Our target is the B30.2/SPRY domain of mouse butyrophilin-like protein 9. The site is made mostly of loops, with a few strand residues among them, and it mixes hydrophobic patches with charged side chains.

Here is the target: DWRRSEGQAEWRAAQQYAADVTLDPATAHPSLEVSNNGKTVSSRLGVPSIAAGDPQRFSEQTCVLSRERFSSGRHYWEVHVGRRSRWFLGACLESVERSGPARLSPAAGYWVMGLWNRCEYFVLDPHRVALALRVPPRRIGVLLDYEAGKLSFFNVSDGSHIFSFTDTFSGALRAYLRPRAHDGSEHPDPMTICSLPVRG

And here is our starting binder, a nanobody: QLQLVESGGGLVQPGGSLRLSCEASGFTYSTNQMGWYRQAPGKQRELVAYIINPSRIIYADSVKGRFTISRDNAKNTVYLQMNSLRPEDTAIYYCAKLIIHPWQGSYYYWGKGTPVTVSS

Predicted complex (target, then binder):
């Protein structure tokens, strides 16, 4: 299928733009723990203390942003999602509100892919758009092409293209990760930004 | 219309007791996970007590043995019984509830708070 071959070529080309992305614990909701030198985020039970008036930290959304801010160029990163039943990942504007719930849509400054109920993959553009994936992903590749206004998702398991947002970016973007909230079970799987060879 | 309404705060002498209530309404995509938090002036908001279910409850060390969290599922209400109150328990007490929404994701919803003052 030429569409599959073309998507794999896009994925292979995207890898040349690998960025060394790390998570910024100062942005993380207090229910999240950032570990592994900023590469891994997991949920903990309950919400620990929250500093009064901390402008960077999400106080309600259980998410975390990258330290890296992107306002030009092309950048590629991969997120290991394993066999989790729920998550969101993608990018958002640095300027998004850190308090209150948010509608996760491009108009609000979010470009995200999500998983619900183990097998329901979707993007929010602006409403839920279901995605049909041939192979369940264990690792998602994300390519930001800032000048083109394009954010693309790839299934690293088979090199296929999943979805691309097309927009006009107006501000710095940061990677966005939102793991499954702790539901009292012993082992909610973490999300990990993969270490990729970065060309200097 | 989502609401978390705290009540039961007030002024009390050291050694006294108060019972806080938090009534939840309007939640469609919610869990039974709720907690009480407090914030004294100039301090960080901190966990006081958190209930996942009747057999799994977390207390801050500073309140263990004095405070008890409980839940009335029929009334969608969580309670905080505060005994042996001390001046350092003075704070605004907030209720929080974990929401798991299929399109908005997981987030904590906060009440507006109820003030508690412990002083002679």
């Amino acid at each position: 299928d030429w569409r599959r071959s073309e998507g794999q070529a896009e994925w292979r080309a995207a890898q040349q733009y690998a960025a060394d992305v790390t998570l910024d614990p100062a942005t993380a909701h207090p229910s999240l723990e950032v570990s592994n030198n900023g590469k891994t985020v997991s949920s903990r039970l309950g919400v620990p203390s929250i500093a009064a008036g901390d402008p960077q930290r999400f106080s309600e959304q259980t998410c975390v942003l990258s330290r890296e801010r992107f306002s030009s160029g092309r950048h590629y990163w991969e997120v290991h999602v394993g066999r989790r039943s729920r998550w969101f990942l993608g990018a958002c504007l640095e300027s998004v509100e850190r308090s209150g719930p948010a509608r996760l849509s491009p108009a609000a400054g979010y470009w995200v892919m999500g998983l619900w109920n183990r097998c329901e993959y979707f993007v929010l553009d602006p409403h839920r758009v279901a995605l049909a994936l041939r192979v369940p992903p264990r690792r998602i590749g994300v390519l930001l092409d800032y000048e083109a206004g394009k954010l693309s998702f790839f299934n690293v398991s088979d090199g296929s293209h999943i979805f691309s947002f097309t927009d006009t970016f107006s501000g710095a973007l940061r990677a966005y990760l939102r793991p499954r909230a702790h539901d009292g079970s012993e082992h909610p799987d973490p999300m990990t930004i993969c270490s990729l060879p970065v060309r200097g | 219309q989502l609401q978390l309404v705290e009540s039961g705060g007030g002024l009390v002498q050291p050694g006294g007791s108060l019972r806080l209530s938090c009534e939840a309404s309007g939640f469609t995509y919610s869990t039974n996970q709720m907690g009480w938090y407090r914030q004294a002036p100039g301090k960080q908001r901190e966990l006081v007590a958190y209930i996942i279910n009747p057999s799994r409850i977390i207390y801050a060390d500073s309140v263990k043995g004095r405070f008890t969290i409980s839940r009335d599922n029929a009334k969608n209400t969580v309670y905080l019984q505060m005994n042996s109150l001390r001046p350092e328990d003075t704070a605004i007490y907030y209720c929080a509830k974990l929401i798991i929404h299929p399109w908005q994701g997981s987030y904590y919803y906060w009440g507006k708070g109820t003030p508690v003052t412990v002083s002679s």

We number each chain sequentially, without an antibody scheme. The nanobody meets the site mainly through CDR3, helped by the other CDRs and the framework. Every structure and every effect of a change that we discuss is computed, not measured.

## Trial 1: positions 58, 102 and 108

We begin by changing the binder's I to T at position 58, P to A at position 102 and Y to R at position 108. I58 rests against target L45, and P102 against target W116. Y108 lies against target H29, S31, V47 and T62, with a backbone hydrogen bond to E60.

Predicted binding is far weaker, and the variant cannot be placed reliably. We cannot yet tell which change is responsible, and we keep the starting design.

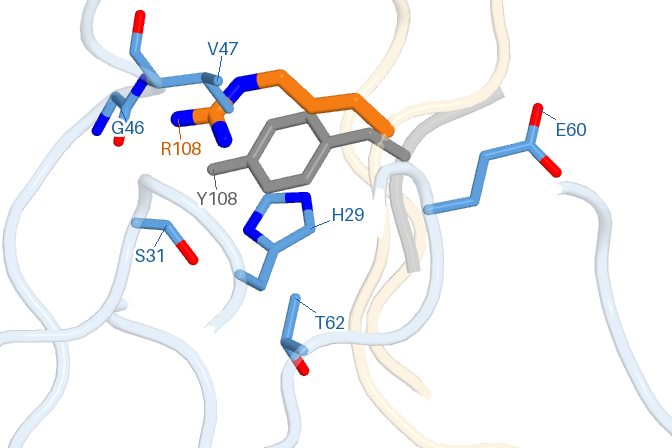
Y to R at position 108, overlaid on the earlier pose, with the old side chain gray, the new one orange and target H29, S31, V47 and T62 blue. Only one of the repeated predictions is pictured each time, with dashes for its possible hydrogen bonds; the text counts only contacts that most of the models share.

## Trial 2: position 105

Next comes G to I at position 105, a CDR3 glycine that just grazes target F88 and R178.

This is a much poorer predicted binder, with no dependable pose, so we drop it. Perhaps a branched side chain has no room here, or the loop needs backbone angles that glycine adopts most easily.

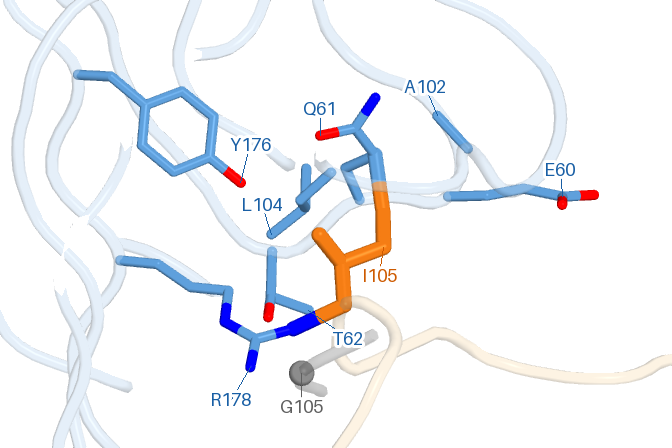
G to I at position 105, with target T62, L104 and R178.

## Trial 3: position 100

Now consider I to E at position 100, where the CDR3 isoleucine leans on target R86 and W116.

Predicted binding is about the same, and isoleucine stays. The glutamate forms a salt bridge with target R86 but leaves W116, while binder W110 loses its hydrogen bond to target S59. Gain and loss may roughly cancel.

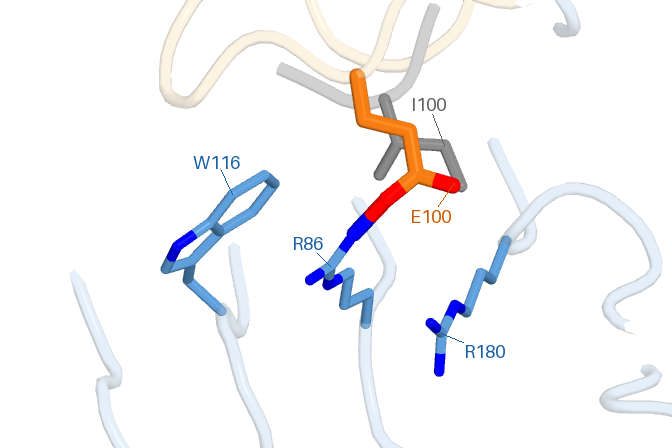
I to E at position 100, with target R86, W116 and R180.

## Trial 4: position 58

We take I to T at position 58 on its own. This is the CDR2 isoleucine that touches target L45.

The variant is predicted to bind more tightly and becomes the best design so far. Threonine itself makes no lasting contact. Elsewhere, binder L47 gains a backbone hydrogen bond with target P48, binder Y50 meets target L45, and binder L98 meets target D183. The smaller side chain may let its neighbours settle closer.

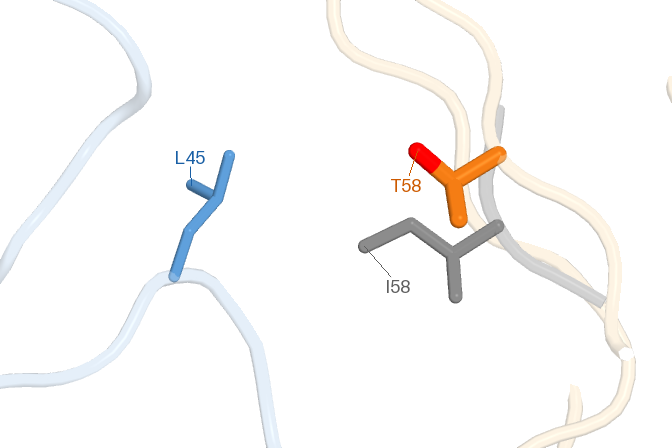
I to T at position 58, with target L45.

## Trial 5: position 31

Carrying T58 forward, we try T to S at position 31, a CDR1 residue with no consistent target contact.

Predicted binding is essentially unchanged, so we keep threonine. Serine only brushes target D183, and a methyl group this peripheral probably matters little.

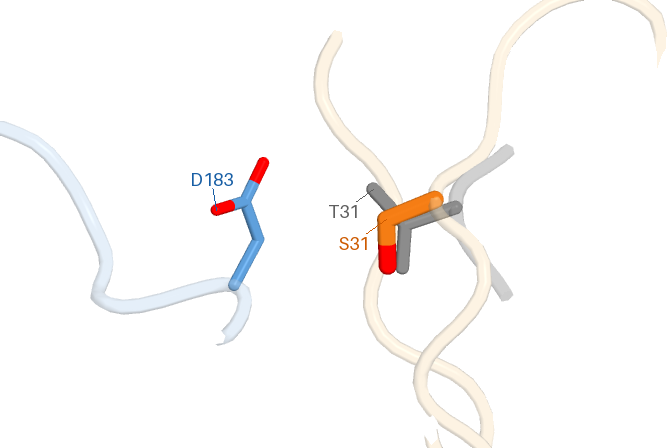
T to S at position 31, with target D183.

## Trial 6: position 108

Here is Y to R at position 108 alone. The tyrosine still sits among target H29, S31, V47 and T62, its backbone bonded to E60.

The variant is predicted to bind far more weakly, has no reliable pose, and is set aside. This change could therefore account for trial 1 by itself. A flexible, charged arginine is probably a poor substitute for the flat ring.

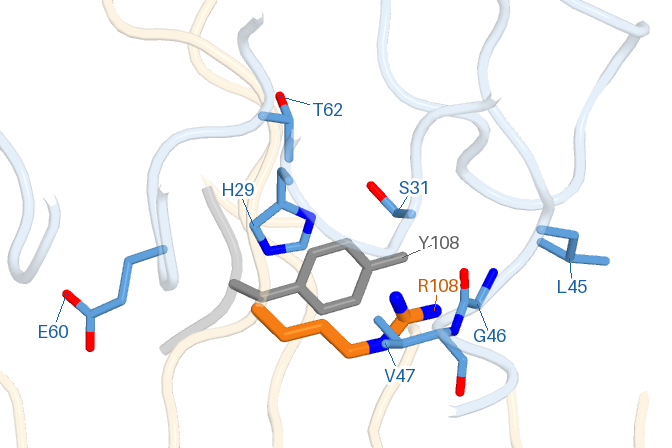
Y to R at position 108, overlaid on the earlier pose, with target H29, S31, V47 and T62.

## Trial 7: positions 50, 108 and 109

We combine Y to W at position 50, Y to S at position 108 and Y to H at position 109. Y50 touches target L45, Y108 has the contacts just described, and Y109 skims target E60.

Predicted binding is much weaker, and we keep none of these. Losing the ring at 108 is a plausible cause, but the placement is uncertain and the other changes may contribute.

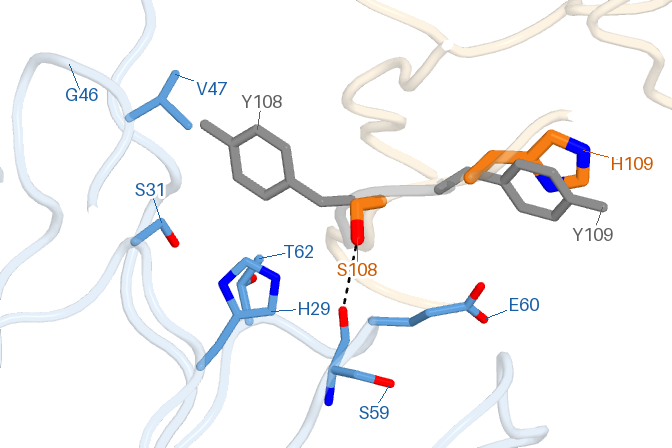
Y to S at position 108 and Y to H at position 109, with target H29, V47, E60 and T62.

## Trial 8: position 106

The change is S to D at position 106 in CDR3. The serine's backbone hydrogen-bonds to target T62 and R178, and its hydroxyl also bonds to T62.

This is a better predicted binder, and we carry it forward. Aspartate keeps the backbone bonds and gives up the hydroxyl's. It now lies against target R86 and A181, making a salt bridge with the arginine and a hydrogen bond to the alanine's backbone. A short acid seems to suit this spot by pairing with a nearby charge while leaving the loop anchored.

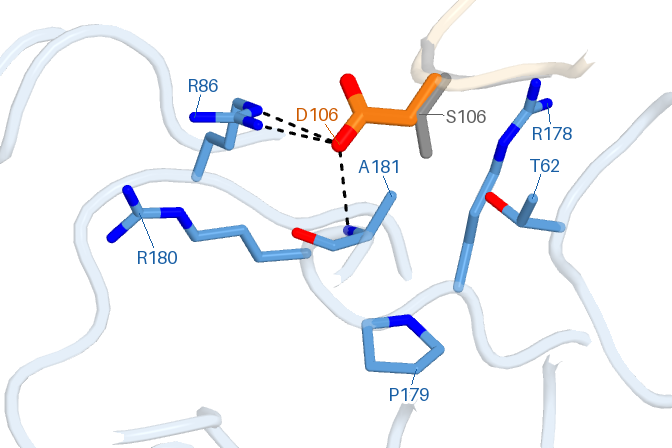
S to D at position 106, with target T62, R86, R178 and A181.

## Trial 9: positions 31, 56 and 103

Now we make T to S at position 31, R to H at position 56 and W to D at position 103. T31 has no stable contact, R56 hydrogen-bonds to the backbone of target G184, and W103 rests on target L124 and R128.

Predicted binding is stronger, and all three changes enter the best design so far. D103 forms salt bridges with target R103 and R128, gains a backbone hydrogen bond with target L104, and still touches L124. Binder Q104 settles against target P101 and A102, while S31 and H56 only graze target D183 and G184, respectively. Charge pairing by D103 is the likeliest explanation, though this trial does not isolate it.

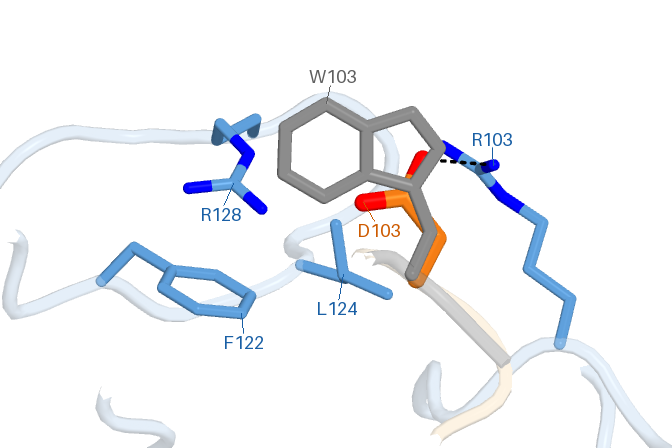
W to D at position 103, with target R103, F122, L124 and R128.

## Trial 10: positions 102, 103 and 107

Within CDR3, we try P to L at position 102, D to H at position 103 and Y to R at position 107. P102 touches target W116 and bonds through its backbone to R128. D103 holds its salt bridges, and Y107 lies against target E60 and P101.

We get a far poorer predicted binder without a trustworthy pose, and discard it. Removing an acid and adding a base near the target's arginines may be costly, as may loosening the loop, but we cannot separate these effects.

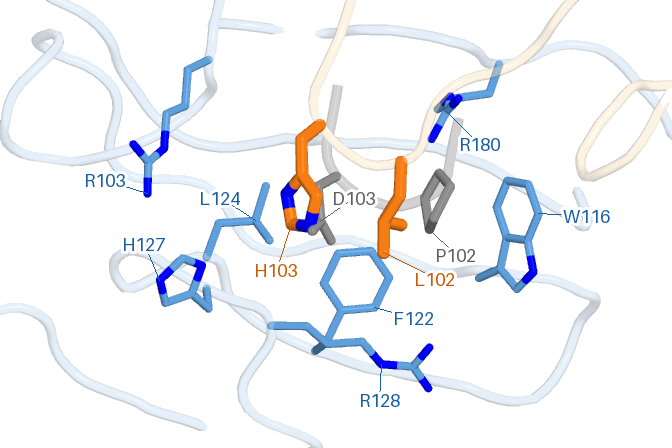
P to L at position 102 and D to H at position 103, with target R103, W116 and R128.

## Trial 11: position 108

We return to Y to R at position 108, now with D103 and D106 in the loop. The tyrosine contacts target H29, V47 and T62 and shares a backbone hydrogen bond with E60.

Predicted binding is again far weaker, so tyrosine stays. This time we have a pose to read: arginine keeps the backbone bond but loses the ring's contacts, and binder Y37 loses its hydrogen bond to target V47. That suggests the side chain's fit is what matters.

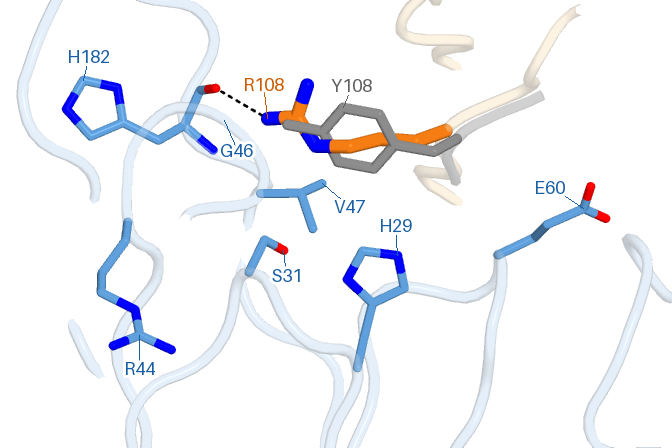
Y to R at position 108, with target H29, S31, V47 and E60.

## Trial 12: positions 105, 106 and 108

This trial brings G to V at position 105, D to Q at position 106 and Y to N at position 108. G105 lightly touches target F88, L104 and R178. D106 bonds with target T62, R86, R178 and A181, and Y108 occupies its usual patch.

The variant is predicted to bind much more weakly and is dropped. With its placement uncertain, we can only suspect crowding at 105, the missing charge at 106 or the missing ring at 108.

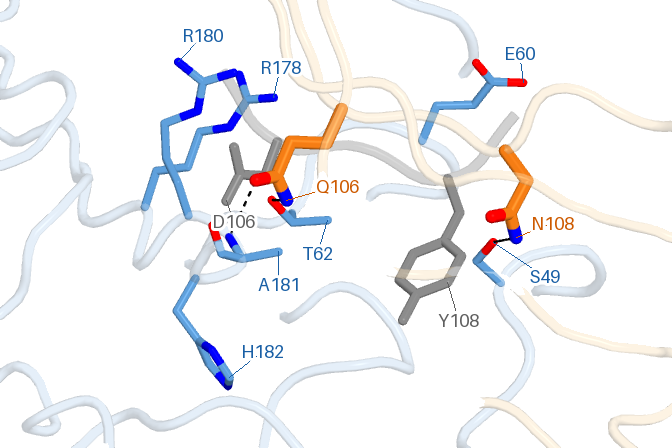
D to Q at position 106 and Y to N at position 108, with target E60, T62, R178 and A181.

## Trial 13: position 100

Consider I to D at position 100. The isoleucine now contacts target D183 as well as R86 and W116.

Predicted binding is far weaker, and we keep isoleucine. Aspartate makes a salt bridge with target R86 and still touches W116, while binder I52 reaches target D183. But binder Y50 leaves target L45, binder L98 leaves target D183, and binder D103 loses its backbone bond with target L104. Accommodating a short acid here may shift the wider interface.

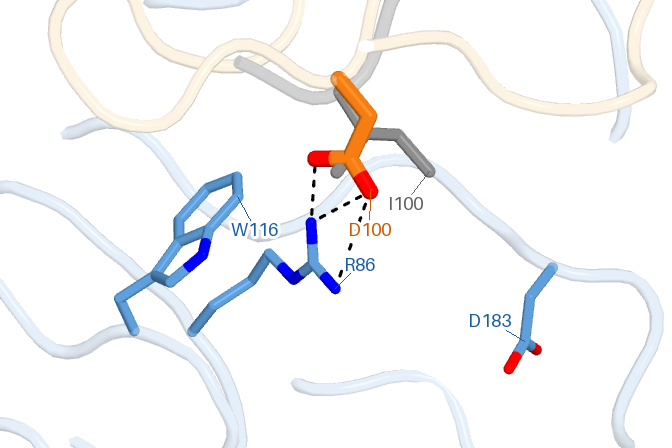
I to D at position 100, with target R86, W116 and D183.

## Trial 14: position 102

Next is P to M at position 102. The proline sits against target W116, with its backbone hydrogen-bonded to R128.

This is a poorer predicted binder, so proline stays. Methionine spreads across target W116, F122 and R128, binder Q44 reaches target A52, and binder Y50 bonds to the backbone of target L45. However, the bond to target R128 disappears, as does binder I100's contact with target D183. Proline's hold on the loop's shape may be worth more than the added contacts.

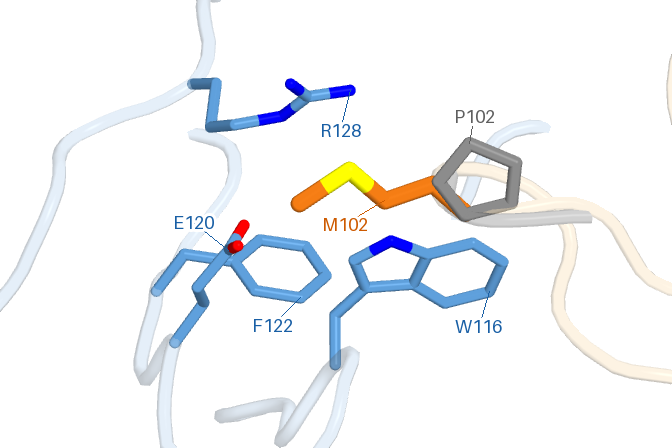
P to M at position 102, with target W116, F122 and R128.

## Trial 15: position 104

We change Q to E at position 104. The glutamine lies along target P101 and A102, and its backbone bonds to target R178.

The variant is predicted to bind about equally well, and we retain glutamine. Glutamate loses target P101 but keeps A102 and the backbone bond. Its charge finds no salt-bridge partner, which may be why it adds nothing.

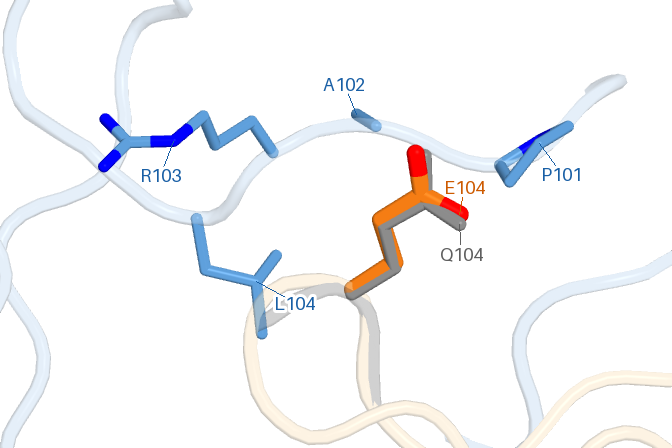
Q to E at position 104, with target P101, A102, R103 and L104.

## Trial 16: position 100

We revisit I to E at position 100 in the best design so far, where isoleucine touches target R86, W116 and D183.

Predicted binding is weaker this time, and the change is not kept. Glutamate pairs with target R86, and binder H56 meets target G184, but the isoleucine's packing is gone. Binder L98 also leaves target D183, binder D103 loses its salt bridge to target R103, and binder Q104 leaves target P101. Since D106 now pairs with target R86, another acid may offer less than it does in trial 3.

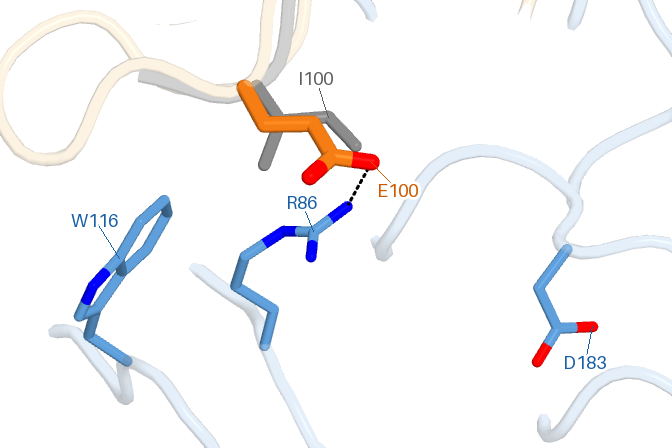
I to E at position 100, with target R86, W116 and D183.

## What this target wants

The best design overall comes from trial 9 and is a far better predicted binder than the start. It carries T to S at position 31, R to H at position 56, I to T at position 58, W to D at position 103 and S to D at position 106.

Here is its sequence: QLQLVESGGGLVQPGGSLRLSCEASGFTYSSNQMGWYRQAPGKQRELVAYIINPSHITYADSVKGRFTISRDNAKNTVYLQMNSLRPEDTAIYYCAKLIIHPDQGDYYYWGKGTPVTVSS

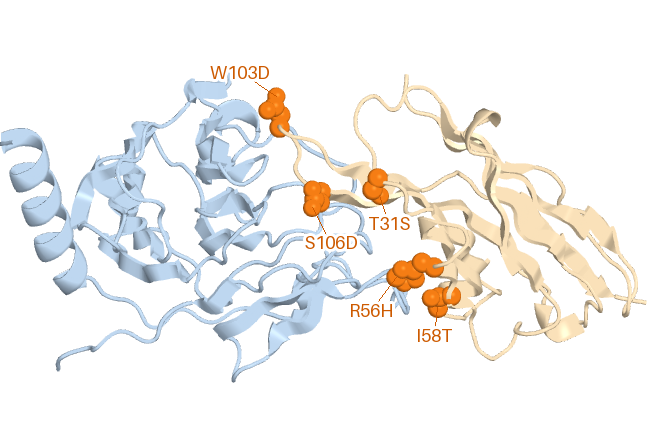
The whole final complex, with the target pale blue, the binder pale orange and side chains that differ from the start as orange spheres.

In this confidently modelled interface, CDR3 does most of the work. The predictions favor tyrosine at 108 against target H29, V47 and T62, hydrophobic isoleucine at 100 and rigid proline at 102 beside target W116, and glycine at 105. They favor aspartate at 106, facing target R86, and probably at 103, facing target R103 and R128.

Outside CDR3, binder Y37, Q44, R45, Y50, I52 and W110 hold the target loop from L45 to A51, and the predictions prefer threonine to isoleucine at nearby position 58. Binder positions 31 and 104 tolerate the conservative changes tried.

The predictions argue against giving up the ring at 108, adding bulk at 105, replacing the proline at 102, or placing an acid at 100 once 106 has one. They favor acids that reach the target's arginines while leaving the surrounding packing and backbone hydrogen bonds intact.